# Nanobody variants against a Streptomyces ATP-binding protein

The target is an ATP-binding protein from Streptomyces: MATHTAPEIQEMGCHDARAEVRAVVEAACRLRSGQARRFREDALLVAGELTSNAILHGGGLTRFNARIEDGSLLVQVSDRSMTAPHLVRHDPGLPGGFGWMITQRLASHVSVDIQPDGKTVTAVLALP

The starting nanobody, numbered sequentially along its chain, is: QVQLVESGGGLVQPGGSLRLSCAASGFTVGSSLMTWVRQAPGKGPEWIAVITSSGLTFRTDSTKGRFTISRDNAKNTLYLQMTSLKPEDTALYYCAKLGFFTLEPLYRGPGTQVTVSS

Predicted complex (target, then binder):
Amino acid sequence: MATHTAPEIQEMGCHDARAEVRAVVEAACRLRSGQARRFREDALLVAGELTSNAILHGGGLTRFNARIEDGSLLVQVSDRSMTAPHLVRHDPGLPGGFGWMITQRLASHVSVDIQPDGKTVTAVLALP
Amino acid sequence: QVQLVESGGGLVQPGGSLRLSCAASGFTVGSSLMTWVRQAPGKGPEWIAVITSSGLTFRTDSTKGRFTISRDNAKNTLYLQMTSLKPEDTALYYCAKLGFFTLEPLYRGPGTQVTVSS
């Protein structure tokens, strides 16, 4: 299982997270079916939302991890905010304002772990 | 060469219906994140609806369920079905392809004008 843990990476950007999700999903989905491609795209949508929330609302992305566990993709995003994640309300005129609604529809589970130095949000997506 | 071309706009009376089309070339609509956006005179852009590559749809609350996004993958065409049109729906409507990770607009069409007036 390919993983990326980066406890000291303070400036990890969206491009790094995008590449890690793509690599983990491609390793896990060896079939080149339309379902595998669609799952990869769904995973990118979810990871993008969590990453964007960390950067825009969480005081910066402090850790990103994507891995396969028990037939599911787990995406974990940590940031510096001890406040429960902002569920971005719909913002007319900005397509990115729907990222949370998309995430809720695609993820089978979303959880939040709040710690003294920030929080970690975990989204779980069942593999096809 | 990526190209998006909208059609189906025009003048319609209040309460009427229109179906907008967005013909795409240079990429596959069925494997893309697609959206309809409108821009009324003097206002910023307002997204209307999104369809994902898996076919899941989302729409803005401001239209109160009157507008429905769909696609025909065999024709590589995106649609917006508009019903119960009101004067405030008057705008330039355009389709766009979005990036999957940050939902950034990658390509858009020139748009088709919808005018709702008595």

Every structure and binding effect we discuss is a computed prediction, and none is a laboratory measurement.

1. Our first candidate is F100->Q, in the binder's CDR3, where the phenylalanine rests against target residues E41 and L45. The result is a predicted hit comparable to the starting design, which remains the current lead. Glutamine touches the same residues, so the aromatic ring seems dispensable here.

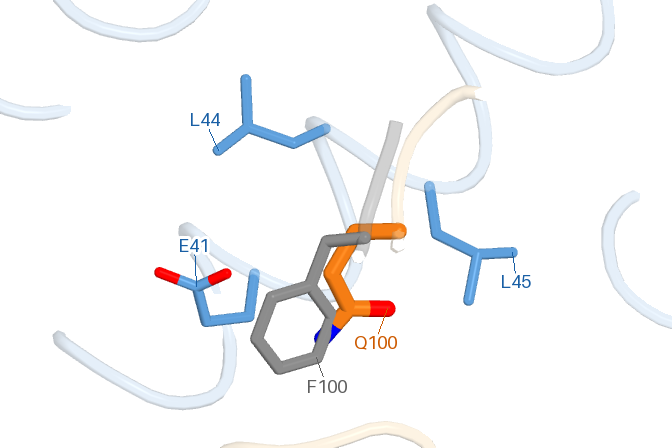
F100->Q beside target E41, L44 and L45, with the old side chain in gray, the new one in orange and the target's residues in blue. The close-ups each come from a single predicted structure, whose polar contacts are dashed; the text goes by what most predictions agree on, which may be fewer bonds.

2. In CDR2, S54->T changes a serine that only grazes the target's R38 and D42. With this mutation, the binder's predicted affinity falls. The variant cannot be placed on the target with confidence, so we have no contacts to explain why an extra methyl group is costly.

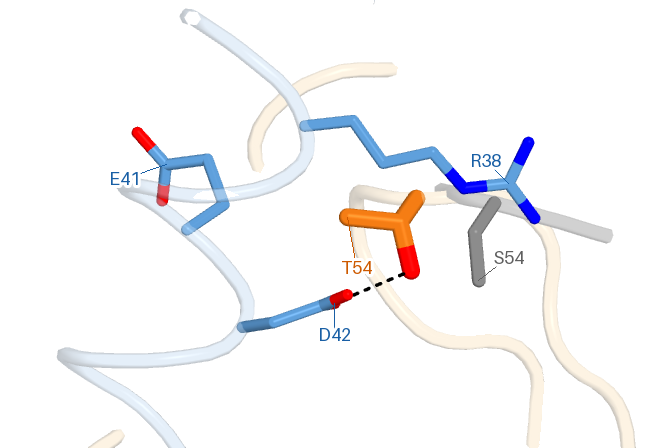
S54->T, shown with target R38, E41 and D42.

3. Also in CDR2, T52->L replaces a threonine that makes only faint contact with target L45. Computed affinity following the mutation turns out far higher, and this candidate becomes the current lead. Leucine settles against the target's L45 and I102, both in helices, and probably helps by covering nonpolar surface that the shorter, more polar threonine hardly reaches. The gain comes even though binder W47 loses target P92 and binder L98 loses target P95.

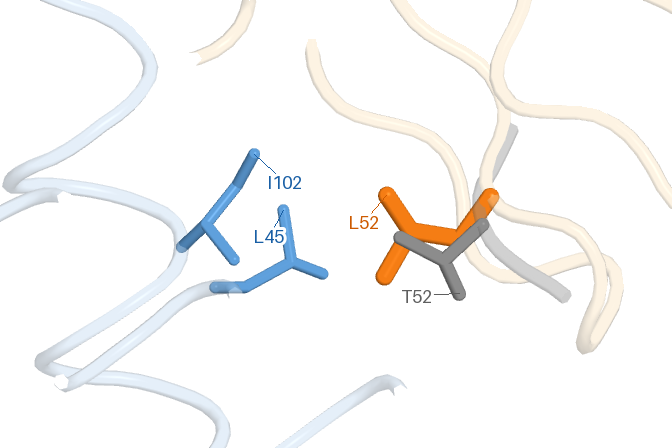
T52->L, shown with target L45 and I102.

4. G99->E puts a side chain on a CDR3 glycine that has no lasting contact with the target. Next to the current lead, this variant is predicted to bind better, so we carry E99 forward along with L52. The glutamate forms a salt bridge with target R18, and this pairing of opposite charges is the likely source of the gain. In the binder's framework, W47 also picks up contact with the target's G93 and L94.

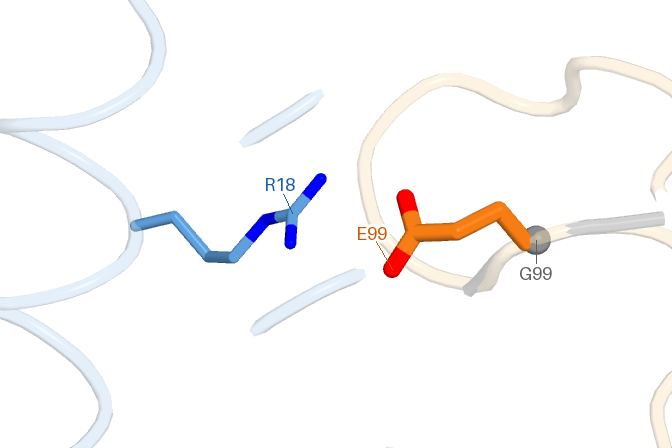
G99->E, shown with target R18.

5. Turn to CDR1 and L33->Y, where the leucine just brushes target L45. The prediction is a large regression from the current lead. Tyrosine lies against L45 and hydrogen-bonds to target D42, and binder L103 now reaches L45 too. But binder F100 loses L45, and binder F101 loses the target's A17 and T51. The bigger ring may be making its own contacts at the expense of the fit of CDR3.

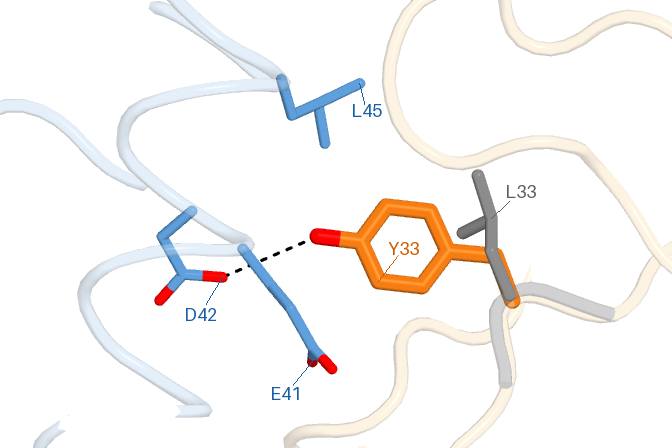
L33->Y, shown with target E41, D42 and L45.

6. F101->Q changes a CDR3 phenylalanine that nestles among the target's helical residues C14, A17, R18, L44, A47, G48 and T51. This binder is predicted to be a far weaker hit than the current lead. Glutamine keeps only R18, touching it and making a hydrogen bond that involves the backbone. Binder E99 loses its salt bridge to R18, and binder W47 loses both its contact and a backbone hydrogen bond with target G93. A polar amide apparently cannot fill this largely nonpolar pocket as the ring does.

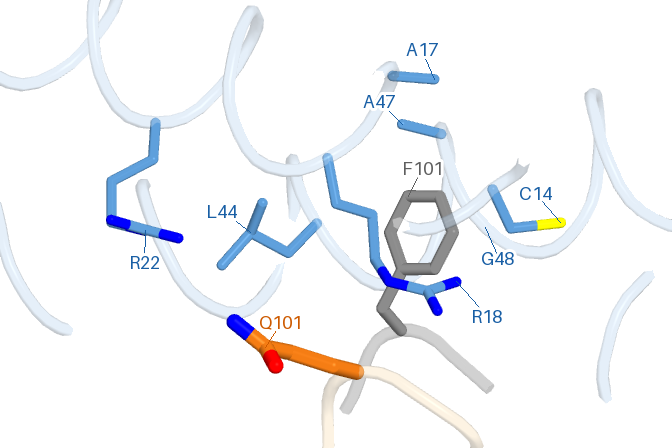
F101->Q, shown with target C14, A17, R18, R22, L44, A47 and G48.

7. F58->L takes us to a CDR2 ring that lies across the target's F98, M101, I102 and R105. When the binder is modified this way, its modelled affinity falls sharply. Leucine holds on to M101, I102 and R105 but misses target F98, which suggests that contact between the aromatic rings matters. Elsewhere, binder W47 lets go of target G93, hydrogen bond included, and binder F101 loses target T51.

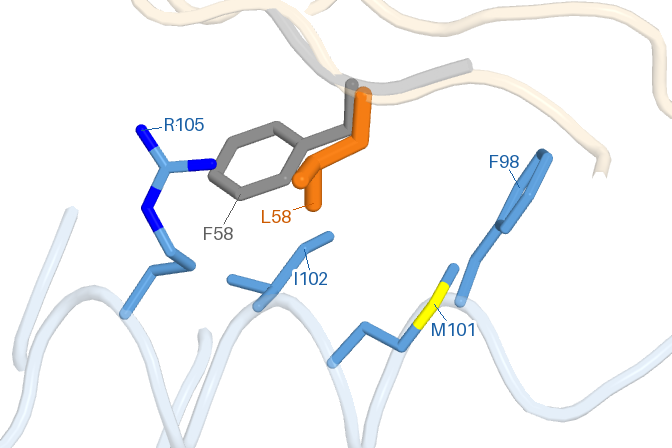
F58->L, shown with target F98, M101, I102 and R105.

8. With L52->Y we revisit the CDR2 leucine, which in the current lead touches target L45, I102 and L106. Predicted affinity turns out far lower. No reliable bound structure emerges, so we can only suppose that tyrosine's broad ring and hydroxyl fit poorly among these aliphatic side chains.

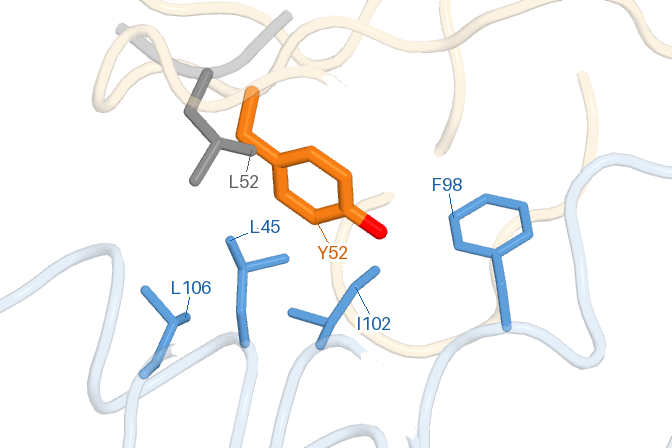
L52->Y, shown with target L45, F98, I102 and L106.

9. L52->D swaps that same leucine, seated against target L45, I102 and L106, for aspartate. Next to the current lead, the variant is expected to bind much worse. Its placement is again uncertain, but a short, charged side chain would presumably give up water here without finding a partner among those nonpolar residues. Taken with threonine and tyrosine, this suggests that both size and hydrophobicity count.

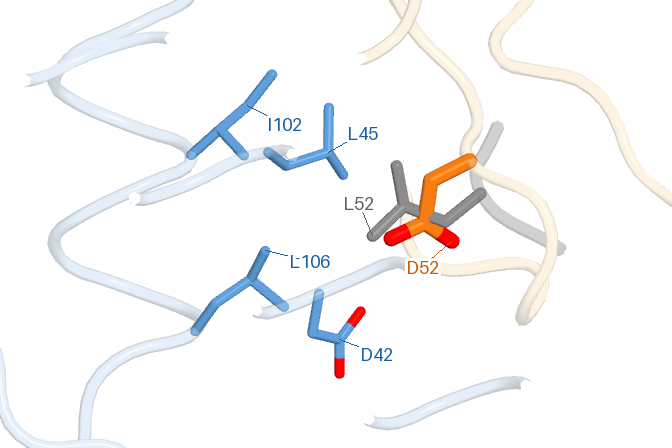
L52->D, shown with target D42, L45, I102 and L106.

10. F58->I replaces the CDR2 phenylalanine that meets target F98, M101, I102 and R105. This candidate goes down as a predicted regression from the current lead. Like leucine, isoleucine loses target F98 and keeps the rest, again pointing to a need for the ring's reach. Binder W47 loses its backbone hydrogen bond to target G93, and binder F101 loses target T51. The contacts at position 58 do not explain why isoleucine costs less than leucine.

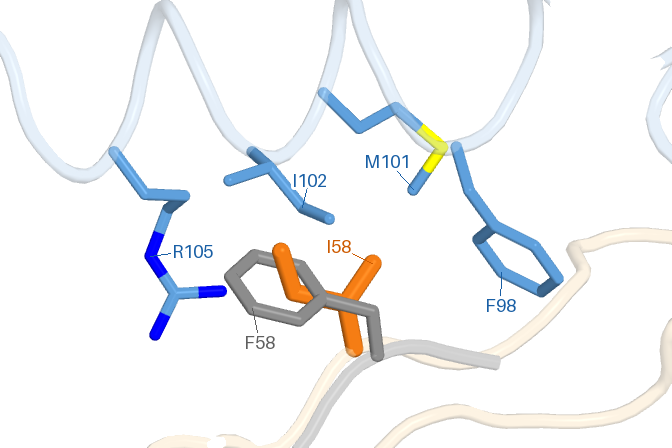
F58->I, shown with target F98, M101, I102 and R105.

11. S53->R changes a CDR2 serine that hydrogen-bonds to target E41. The modelled result is a far weaker hit than the current lead. Arginine lies against E41 and forms a salt bridge with it, but the whole binder shifts. Its E46 gains contact with target P92, while its W47 loses its hold on target G93 and its F58 loses target F98. Making room for the long side chain probably costs more than the salt bridge returns.

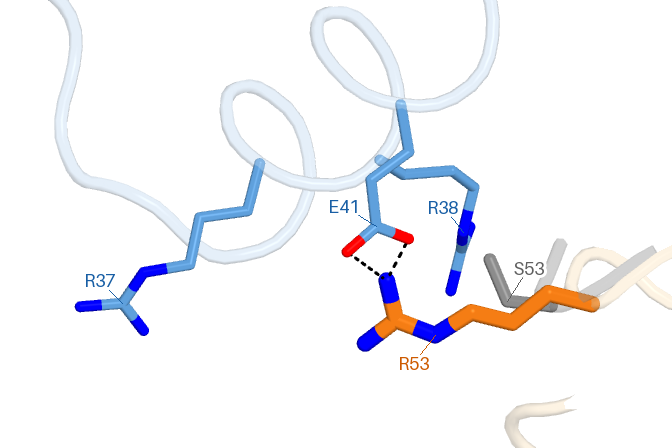
S53->R, shown with target R37, R38 and E41.

12. F101->P puts proline in place of the CDR3 ring surrounded by target C14, A17, R18, L44, A47, G48 and T51. With this change, predicted affinity falls steeply. Proline touches only the target's R18 and L45, and the binder moves, losing the salt bridge from its E99 and the contacts between its W47 and target G93. Proline is probably too compact to fill the pocket, and it may also bend the loop unfavorably.

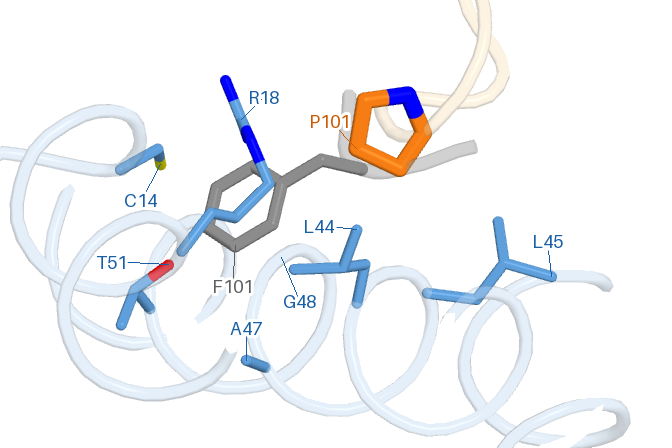
F101->P, shown with target C14, R18, L44, L45, A47, G48 and T51.

13. E99->L exchanges the CDR3 glutamate that pairs with target R18 for leucine. Computed affinity following the mutation turns out lower than the current lead's. Leucine finds no stable contact with the target, which supports the idea that glutamate helps through its charge and that bulk alone is no substitute.

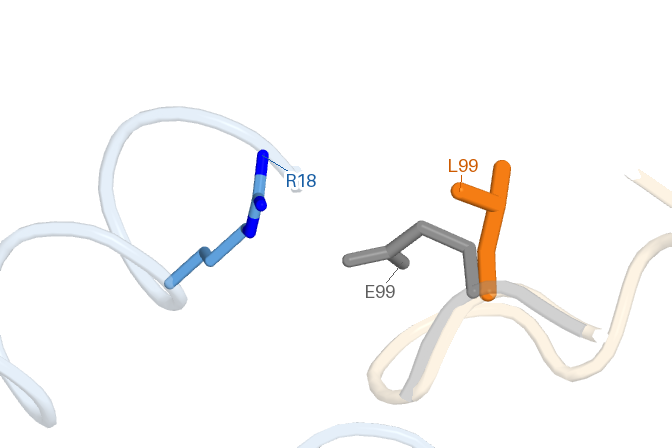
E99->L, shown with target R18.

14. Back in CDR1, L33->W replaces the leucine at the edge of target L45. Next to the current lead, this variant is predicted to bind far worse. We get no trustworthy arrangement of the complex, but the tyrosine result makes crowding by a large ring a reasonable guess.

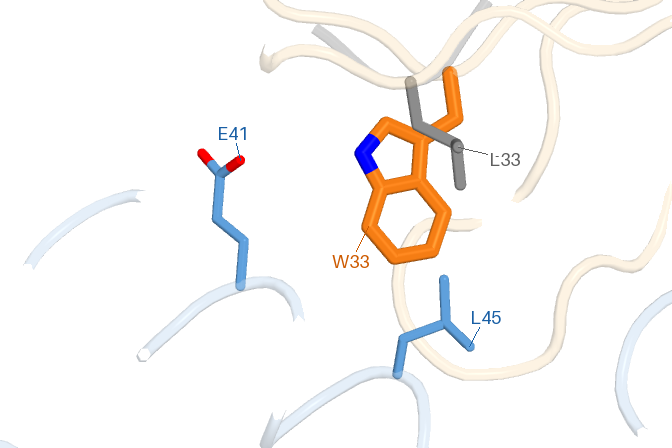
L33->W, shown with target E41 and L45.

15. L33->D puts an acid at the same CDR1 position, where leucine lightly touches target L45. The computed outcome is a large step back from the current lead, with no dependable structure to inspect. Bulk is an unlikely cause this time, but repulsion from the target's nearby E41 and D42 is plausible. Leucine may suit this spot by being both moderate in size and uncharged.

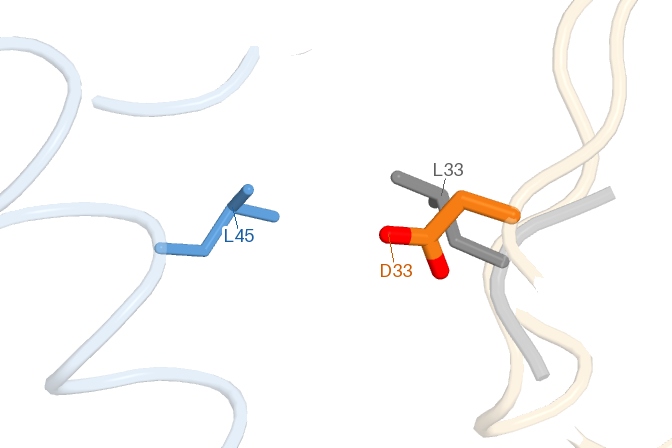
L33->D, shown with target L45.

16. F101->R offers arginine to the site where the CDR3 phenylalanine contacts target C14, A17, R18, L44, A47, G48 and T51. This binder is a much weaker predicted hit than the current lead, and how it would sit on the target is unresolved. A positive charge probably fits badly in a mostly nonpolar pocket bordered by R18, and arginine, like glutamine and proline, lacks a broad hydrophobic ring.

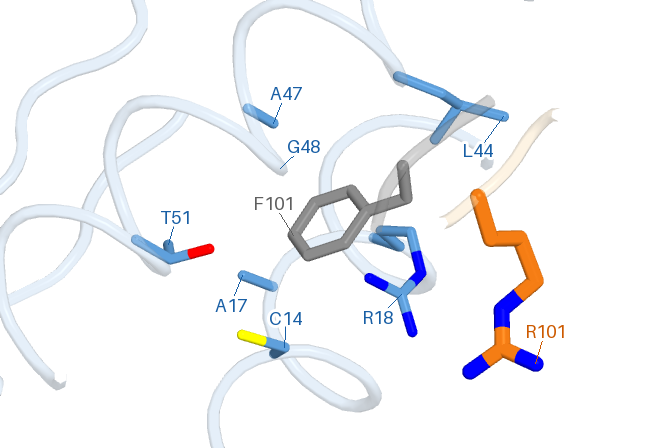
F101->R, shown with target C14, A17, R18, L44, A47, G48 and T51.

17. F100->P changes the CDR3 phenylalanine that leans on target E41 and L45. With this mutation predicted affinity rises, and the candidate becomes the current lead. Proline keeps those contacts and adds target L44. Binder S53 gains a backbone hydrogen bond to target E41, although binder W47 loses the one to target G93. As with glutamine, the aromatic ring seems unnecessary, and proline may help further by holding the loop in a shape that fits the helix.

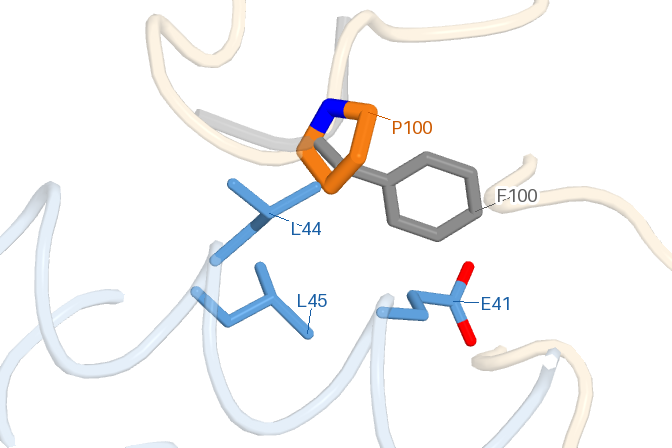
F100->P, shown with target E41, L44 and L45.

The best design overall carries T52->L, G99->E and F100->P, and is predicted to bind far better than the start, with a confidently modelled interface. Its sequence is: QVQLVESGGGLVQPGGSLRLSCAASGFTVGSSLMTWVRQAPGKGPEWIAVILSSGLTFRTDSTKGRFTISRDNAKNTLYLQMTSLKPEDTALYYCAKLEPFTLEPLYRGPGTQVTVSS

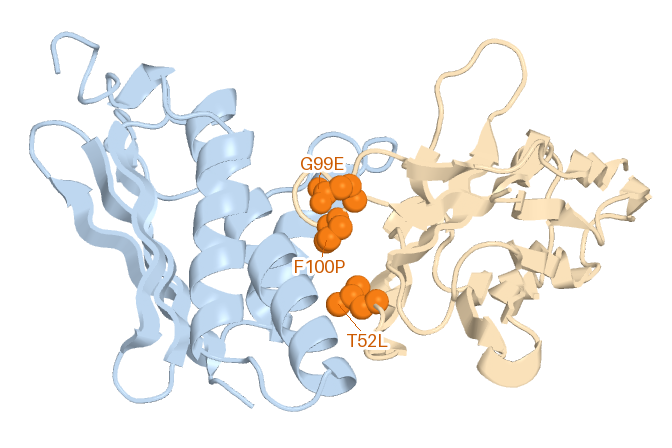
The whole final complex, with the target in pale blue, the binder in pale orange and the side chains that differ from the start as orange spheres.

So what does this target want from a binder? The predictions favor closely fitted hydrophobic side chains on its helices. Binder F101 fills the pocket around target A17, L44 and G48, and binder F58 reaches target F98, so both are best kept aromatic. Binder position 52 favors leucine against target L45, I102 and L106, and position 100 favors proline. Around them, binder W47, V50 and L103 cover the patch at target P95 and F98, and binder L56 meets target R105, though no candidate tests those positions.

The predictions also favor specific polar partners. Glutamate at binder position 99 forms salt bridges with target R18 and R22 in the final model, and the small serine at 53 hydrogen-bonds to target E41. Binder L33, which makes a backbone hydrogen bond to that same glutamate, is best left as leucine, and position 54 does better with serine than threonine.

What the predictions disfavor in the binder is losing the aromatic ring at 58 or 101, putting a large aromatic or an acid at 33 or 52, removing the charge at 99, and placing arginine at 53. A new hydrogen bond or salt bridge appears to pay only when the main hydrophobic contacts stay seated.